# Nanobody substitutions against an acyl carrier protein

Target, an acyl carrier protein from Actinomycetes: MTTQAGAPEAAEAEDHVLRTIRKVISEIARIEPEELQLDSPVSGLRNVDSIILLEIVVRTEVELDIEIDEQDLFDISTVRDFLGFCRNATASKD

Starting nanobody (VHH): QVQLVETGGGLVQPGGSLRLSCTASGFTVSKYFMTWYRQAPGKQRELVAVILRKTGLTNYTDSVRGRFTISRDNTKNMVYLQMNSLKPEDTAVYYCNVMVGDSWGQGTQVTVSS

Folding the sequences together gives this model.
């Protein structure tokens, strides 16, 4: 049982959530998934305006079977932000 | 079964207004990001507007921002698109759907012409 605080950001292992995020962004923004690093933009990509960003979110939600908090959508800037919000949605047990 | 019925299209002069309606059955509109898409002749279908499921906040493609307003009536399970200051480039068949949905109605034709 591993907490997310200080989790393997620096020693990142390719995992399902990150792989899915990279796949969805790559398909919609038409860039290679290998070019999407944690500090890469999502909302700042040339092919991604604010409504297309919502499409990225919904497609990711469907693929991961999660629901991201709508308040968090306005704070998505980088892949790291998006990954964190997706992981929070996956781990939303109380 | 999921069914979406779009109405309210028509012929209007540039600068005019139209209000589109979408009647949804087989699902609850407030549980999804509901969207309007449009498809002009010879072009791919494009996203126009979205209304978020919980907050009801809205967003729009840049070409319609400030002119179009998406809204919903959860008691009637309906979604609307108010289109103001219409331009010839808004001419298209308009469709509503859940975002990333694959079940389509017949759409409603909007024609903006002098």
């Amino acid at each position: 049982m591993t907490t997310q605080a200080g989790a393997p950001e620096a020693a990142e292992a390719e995992d399902h959530v990150l792989r899915t995020i990279r796949k969805v962004i790559s398909e919609i923004a038409r860039i290679e998934p290998e070019e999407l690093q944690l500090d890469s933009p999502v909302s700042g990509l040339r092919n991604v305006d604010s409504i297309i960003l919502l499409e990225i979110v919904v497609r990711t939600e469907v693929e991961l079977d999660i629901e991201i908090d709508e308040q968090d959508l306005f704070d998505i800037s980088t892949v790291r932000d998006f990954l964190g919000f997706c992981r929070n949605a996956t781990a939303s047990k109380d | 079964q999921v069914q979406l019925v779009e109405t309210g299209g028509g012929l209007v002069q540039p600068g005019g207004s139209l209000r589109l309606s979408c009647t949804a059955s087989g699902f609850t509109v407030s549980k999804y990001f509901m969207t309007w898409y449009r498809q002009a002749p010879g072009k791919q279908r494009e996203l126009v507007a979205v209304i978020l499921r919980k907050t009801g906040l809205t967003n729009y493609t840049d070409s319609v921002r400030g002119r179009f307003t998406i809204s919903r009536d959860n008691t009637k399970n309906m979604v609307y698109l108010q289109m103001n200051s219409l331009k010839p480039e808004d001419t298209a068949v308009y469709y509503c759907n859940v975002m990333v949905g694959d079940s389509w109605g017949q759409g409603t034709q909007v024609t903006v012409s002098s």

The site is mostly helical. The target offers nonpolar surface at I51, L54, V58, L73 and F74, alongside the acidic E55, E61, E70 and, in a loop, E67. Numbering runs sequentially along each chain and follows no antibody scheme.

The structures and binding effects here, however plausible, are computed rather than measured. Each variant is built from, and compared with, the best design so far, called the incumbent.

## L to V at position 52, R to K at 53, V to Y at 100

Q: In the binder's CDR2, L52 touches target E70, while R53 forms salt bridges with target E61, E67 and E70. In CDR3, V100 touches target V58. What do V, K and Y do in their places?

A: Predicted binding is much weaker, so the starting design remains the incumbent. Y100 adds contact with target R59, but K53 lacks the salt bridge to E70, and binder F33 also loses touch with E70. A looser hold on that glutamate may contribute, though the substitutions cannot be judged separately.

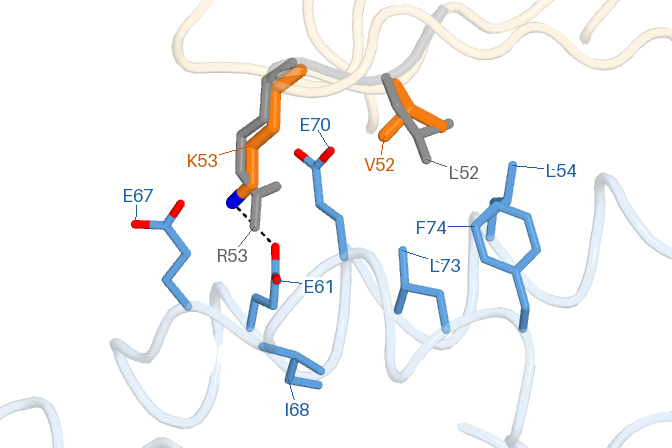
R to K at position 53 and L to V at 52 near target E61, E67 and E70, with old side chains gray, new ones orange and target residues blue. Only one of the repeated predictions is pictured each time, with dashes for its possible hydrogen bonds; the discussion ignores those that don't recur across predictions.

## M to F at position 99

Q: M99, in CDR3, lies against target L54, E55 and V58. How does an aromatic F fare there?

A: It comes out far behind in the prediction and is dropped. F99 touches the same residues, and binder N59 gains contact with target I51, so the contacts do not explain the loss. Perhaps flexible methionine fits this helix better than a rigid ring.

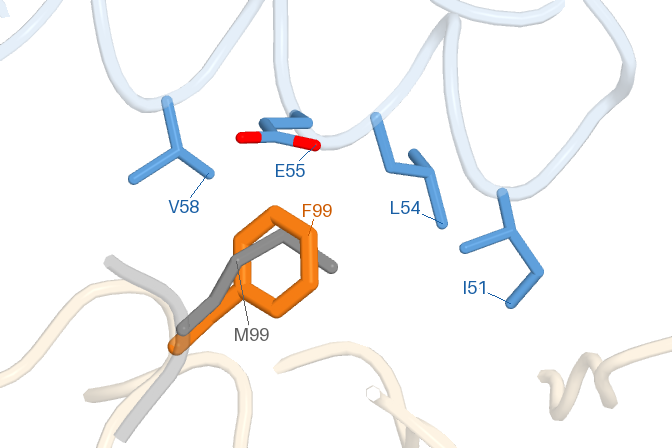
M to F at position 99, beside target L54, E55 and V58.

## K to S at position 54, N to D at 59, V to W at 100

Q: In CDR2, K54 forms a salt bridge with target E67 and contacts E70, while N59 hydrogen-bonds to target S50. V100 touches target V58. What follows from S, D and W at these positions?

A: The combination is expected to enhance affinity and becomes the incumbent. W100 spreads across target I28, E55, V58 and R59 and hydrogen-bonds to the E55 backbone. S54 gives up the salt bridge, while D59 keeps the S50 bond and touches target I51. Elsewhere, binder F33 reaches target L54, and binder D62 no longer sits near the like-charged target D49. Tryptophan's broad ring and NH donor plausibly help, but the gain belongs to the set.

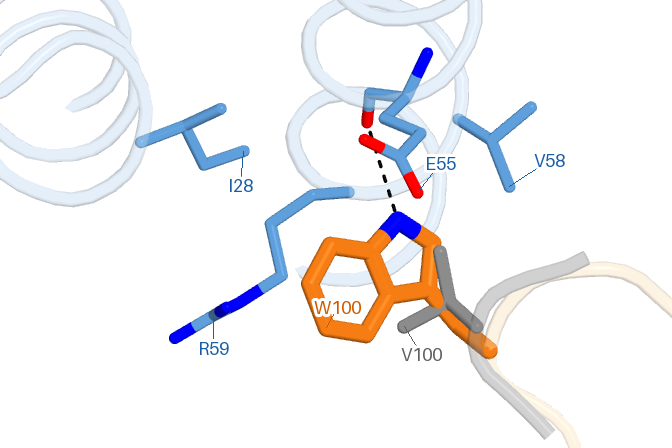
V to W at position 100, with target I28, E55, V58 and R59.

## L to Y at position 52

Q: In the new incumbent, L52 of CDR2 rests against target L54 and E70. What is the effect of Y?

A: Predicted binding is stronger, and Y52 is carried forward alongside S54, D59 and W100. The tyrosine keeps the leucine's contacts and reaches target F74, while binder V50 gains contact with target L54. The longer aromatic side chain probably covers more of the nonpolar patch.

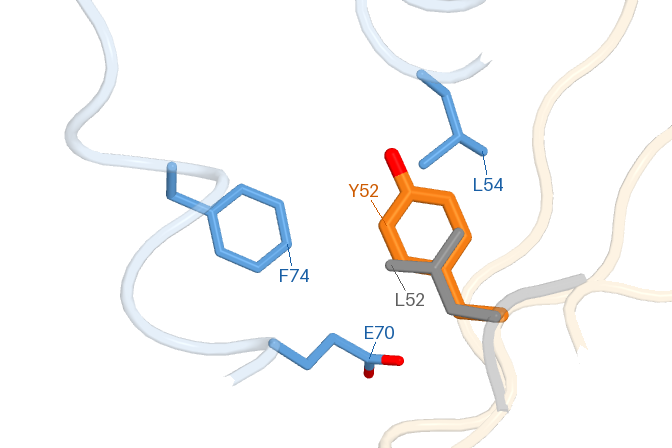
L to Y at position 52, with target L54, E70 and F74.

## R to Y at position 53

Q: Binder R53 now forms salt bridges with target E61 and E67, hydrogen-bonds to the I68 backbone, and bonds to E70 through its own backbone. What happens with Y?

A: The predicted effect is strongly negative, and R53 stays. Y53 interacts with target E70, but the salt bridges and the I68 bond vanish, as does binder W100's contact with target I28. A neutral ring seems a poor replacement for a positive charge among these glutamates.

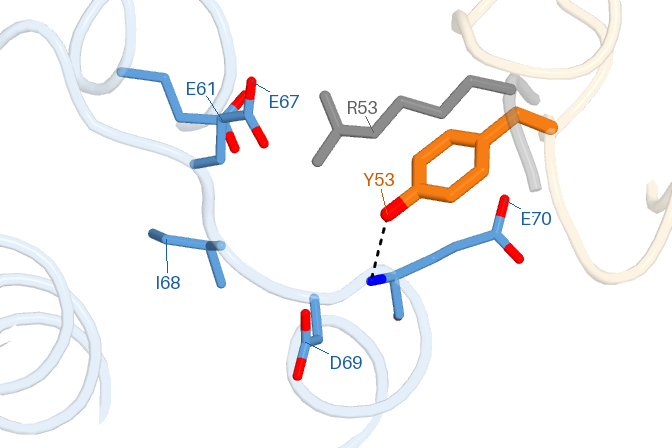
R to Y at position 53, near target E61, E67, I68 and E70.

## S to Q at position 54

Q: Binder S54 touches target E70 and hydrogen-bonds to it through the CDR2 backbone. How does the longer Q compare?

A: Predicted binding is essentially unchanged, and the incumbent keeps S54. Q54 retains those interactions and adds a hydrogen bond to the E70 backbone. That bond may merely replace one with water, bringing little net gain.

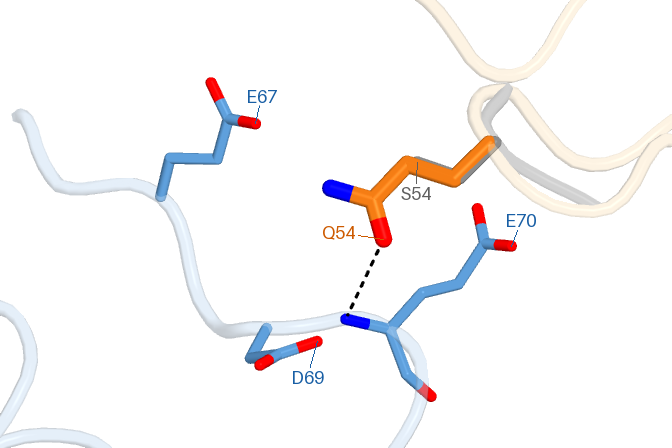
S to Q at position 54, near target E67, D69 and E70.

## R to F at position 53

Q: Binder R53 pairs with target E61 and E67 and bonds to the I68 backbone. What does the nonpolar F do here?

A: It is expected to reduce affinity greatly and is discarded. The variant cannot be placed reliably on the target, so its contacts are unknown. As with tyrosine, losing the positive charge is a likely cause.

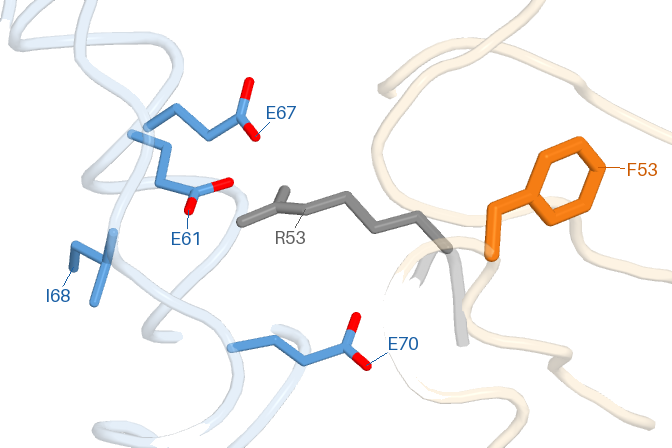
R to F at position 53, overlaid on the earlier design's pose, with target E61, E67, I68 and E70.

## S to K at position 54, T to G at 55, W to A at 100

Q: Binder S54 and T55 hydrogen-bond to target E70, and W100 covers target I28, E55, V58 and R59. How does a variant with K, G and A fare?

A: It comes out far behind in the prediction, leaving the incumbent in place. The backbone bonds to E70 survive, but glycine lacks threonine's side-chain bond, and A100 only grazes V58 and R59. Both losses could matter, and this variant cannot separate them.

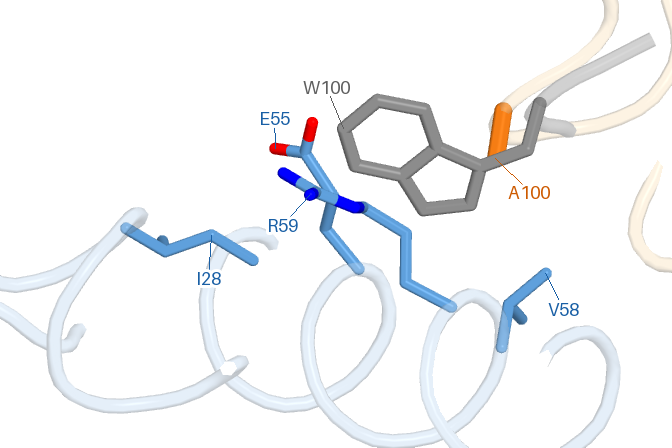
W to A at position 100, with target I28, E55, V58 and R59.

## F to L at position 33, L to I at 57, D to Y at 59

Q: F33, in CDR1, contacts target L54, V58, E70 and L73. In CDR2, L57 touches target F74, and D59 meets target S50 and I51. What comes of substituting L, I and Y?

A: Predicted binding is sharply reduced, and none of these is kept. No dependable arrangement of the complex emerges, so contacts offer no explanation. Shrinking the central F33 or crowding position 59 might disturb the fit.

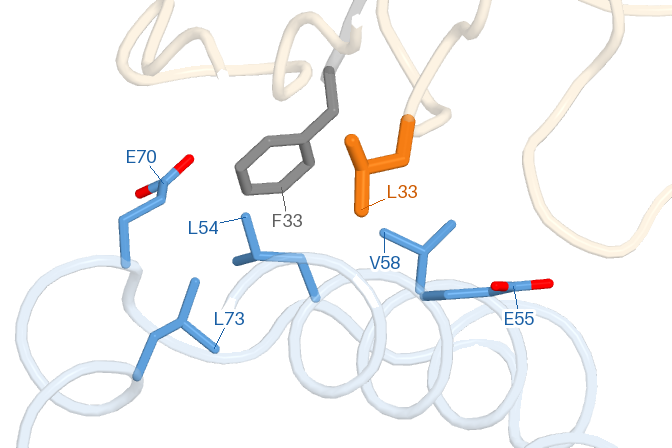
F to L at position 33, with target L54, V58, E70 and L73.

## R to Y at position 53, D to E at 59, W to N at 100

Q: Binder R53 pairs with target E61 and E67, D59 meets target S50 and I51, and W100 spans target I28, E55, V58 and R59. What do Y, E and N do together?

A: Their predicted effect is strongly negative, and the incumbent stands. Y53 makes no salt bridges, E59 keeps only the S50 bond, and N100 touches just V58 and R59. Since Y53 alone causes a large predicted loss, the cost of the other substitutions is unclear.

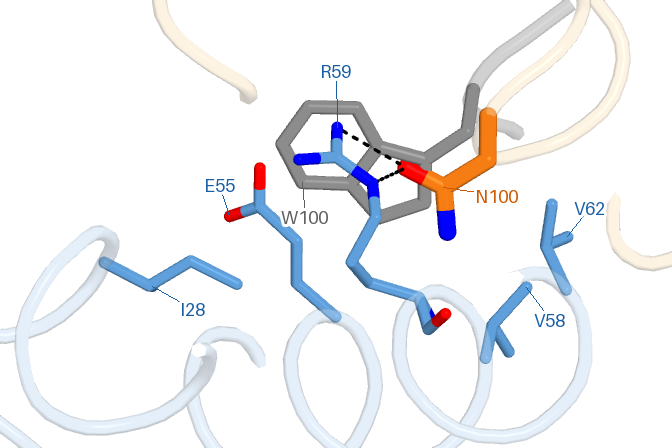
W to N at position 100, near target I28, E55, V58 and R59.

## W to A at position 100

Q: Binder W100 lies across target I28, E55, V58 and R59 and bonds to the E55 backbone. What happens when A is the only substitution?

A: Predicted binding is weaker, so W100 stays. Alanine makes only faint contact with V58 and R59, suggesting that tryptophan's surface and hydrogen bond matter. The drop is smaller than when K54 and G55 accompany A100, so that pair probably carries its own cost.

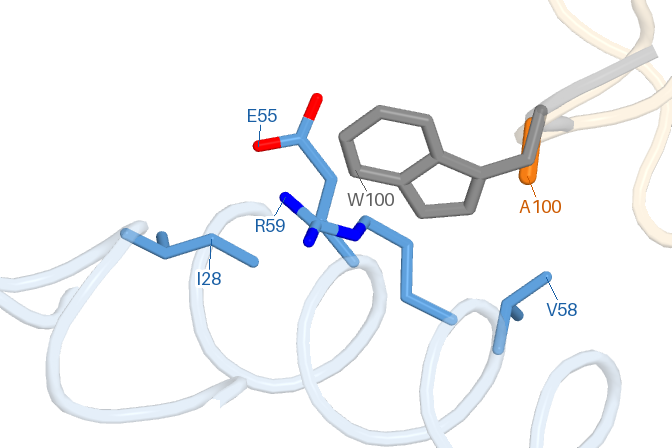
W to A at position 100, beside target I28, E55, V58 and R59.

## D to N at position 59

Q: Binder D59 hydrogen-bonds to target S50 and touches I51. What does restoring the original N do?

A: The variant comes out about level in the prediction, and D59 is retained. N59 makes the same contacts, which suggests that a small polar side chain suffices, with or without a charge.

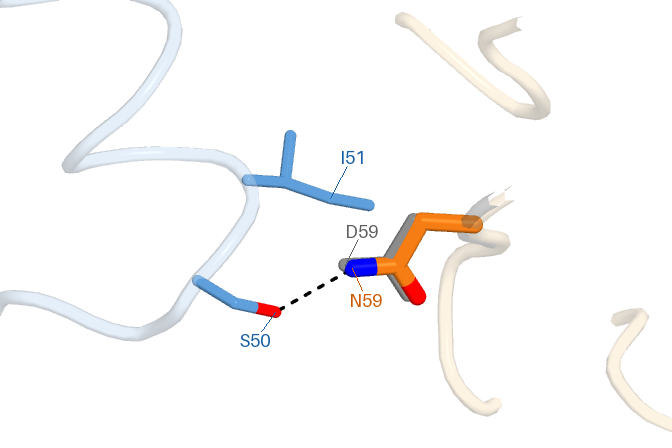
D to N at position 59, with target S50 and I51.

## V to I at position 50

Q: V50, in CDR2, touches target L54. What is the effect of the slightly larger I?

A: It is expected to reduce affinity, and V50 remains. I50 reaches target I51 as well as L54, but binder F33 loses contact with target L73. The extra bulk may shift neighbouring side chains, costing more than the new contact provides.

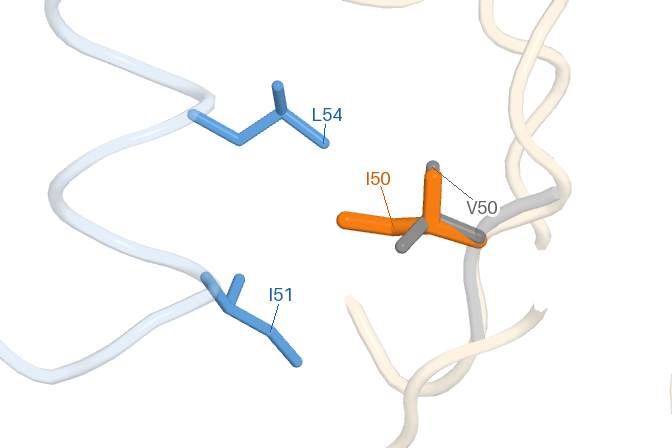
V to I at position 50, with target I51 and L54.

## R to E at position 53

Q: Binder R53 engages target E61, E67 and the I68 backbone. How does E compare?

A: Predicted binding is far weaker, and the incumbent is unchanged. The modelled complex is too uncertain for contacts to be read. A negative charge would presumably repel the nearby glutamates, although the Y and F variants suggest that losing arginine is already costly.

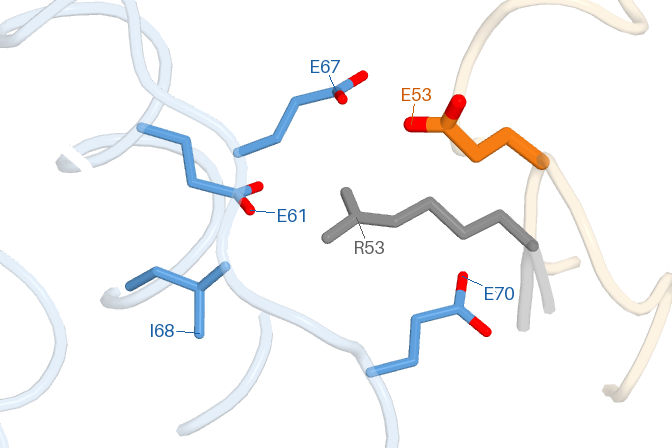
R to E at position 53, near target E61, E67, I68 and E70.

## M to Q at position 99

Q: Binder M99 sits against target L54, E55 and V58. What happens with Q, which is similar in length but polar?

A: Predicted binding is greatly reduced, so M99 stays. Q99 touches only V58, and neighbouring W100 loses both target I28 and its bond to the E55 backbone. Together with the F variant, this suggests that the position needs a side chain both nonpolar and flexible.

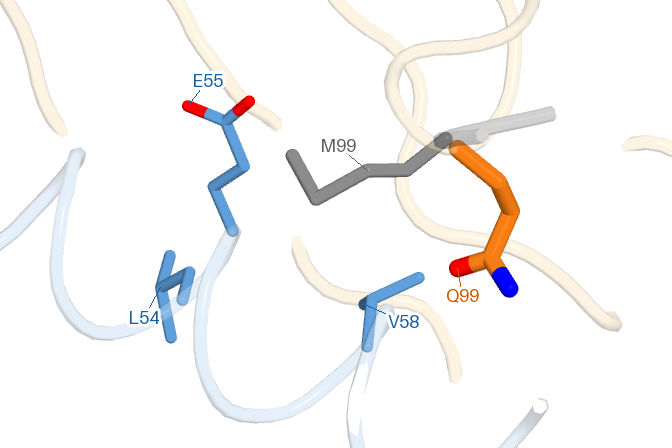
M to Q at position 99, with target L54, E55 and V58.

## Y to H at position 52, L to F at 57, D to W at 59

Q: In CDR2, Y52 contacts target L54, E70 and F74, L57 also touches F74, and D59 meets target S50 and I51. How do H, F and W fare?

A: They come out far behind in the prediction and are set aside. With no trustworthy placement of the binder, the cause is uncertain. Larger rings at positions 57 and 59 might crowd the interface.

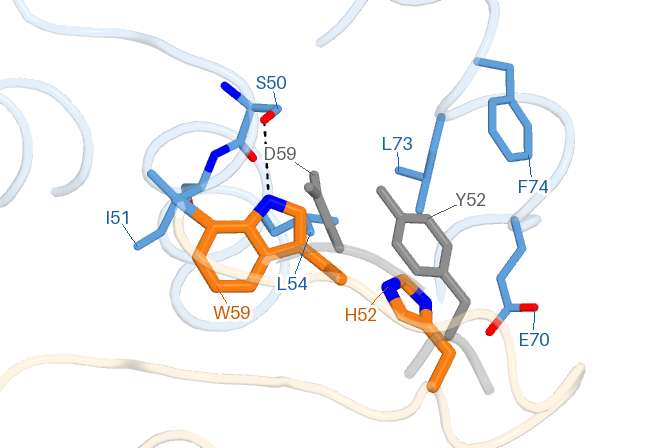
Y to H at position 52 and D to W at 59, with target S50, I51, L54, E70 and F74.

## Y to H at position 52, T to Y at 55, W to I at 100

Q: Binder Y52 touches target L54, E70 and F74, T55 hydrogen-bonds to E70, and W100 covers target I28, E55, V58 and R59. What results from H, Y and I?

A: The predicted effect is strongly negative, and the incumbent holds. H52 bonds to E70 but leaves F74. Y55 trades its E70 bonds for one to target Q71 and touches F74. I100 misses I28 and the E55 backbone bond. Elsewhere, binder F33 loses target L73, and binder R53 loses its backbone bond to E70. The new contacts apparently fail to offset the losses, though no single substitution can be blamed.

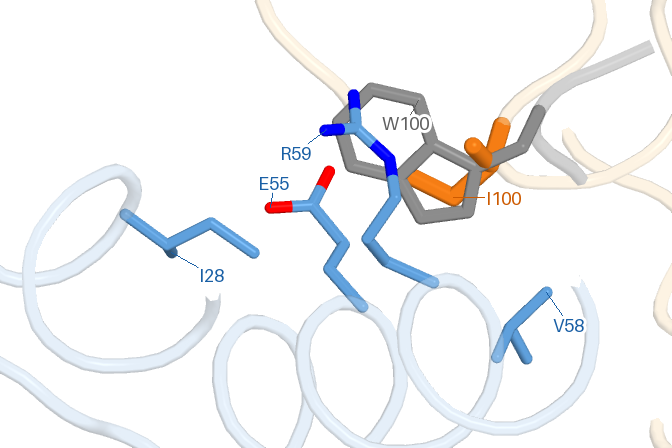
W to I at position 100, with target I28, E55, V58 and R59.

## The resulting design

The best design overall carries L to Y at position 52, K to S at 54, N to D at 59 and V to W at 100. Its predicted binding is stronger than the starting design's, and its interface is modelled with confidence.

Final sequence: QVQLVETGGGLVQPGGSLRLSCTASGFTVSKYFMTWYRQAPGKQRELVAVIYRSTGLTDYTDSVRGRFTISRDNTKNMVYLQMNSLKPEDTAVYYCNVMWGDSWGQGTQVTVSS

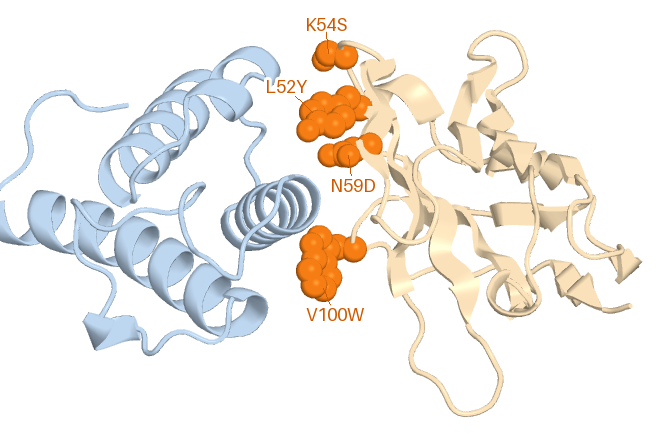
The whole final complex, with the target pale blue, the binder pale orange and side chains that differ from the start as orange spheres.

## What this target wants from a binder

The predictions favor close nonpolar packing on the target's helices, with a positive charge beside its acidic residues. On the binder, that means flexible M99 against target L54 and V58, broad W100 reaching target I28 and the E55 backbone, aromatic Y52 beside target F74, and R53 pairing with target E61 and E67.

Binder F33 and L57 extend the packing, and T55 and the CDR2 backbone hydrogen-bond to target E70, although these roles are not tested individually. There is some latitude at binder position 54, where S and Q fare alike, and at 59, where D and N do.

The predictions argue against aromatic or acidic residues at binder position 53, a rigid ring or polar amide at 99, a tiny side chain at 100, and extra bulk at 50. They favor an added contact most clearly when the existing fit survives around it.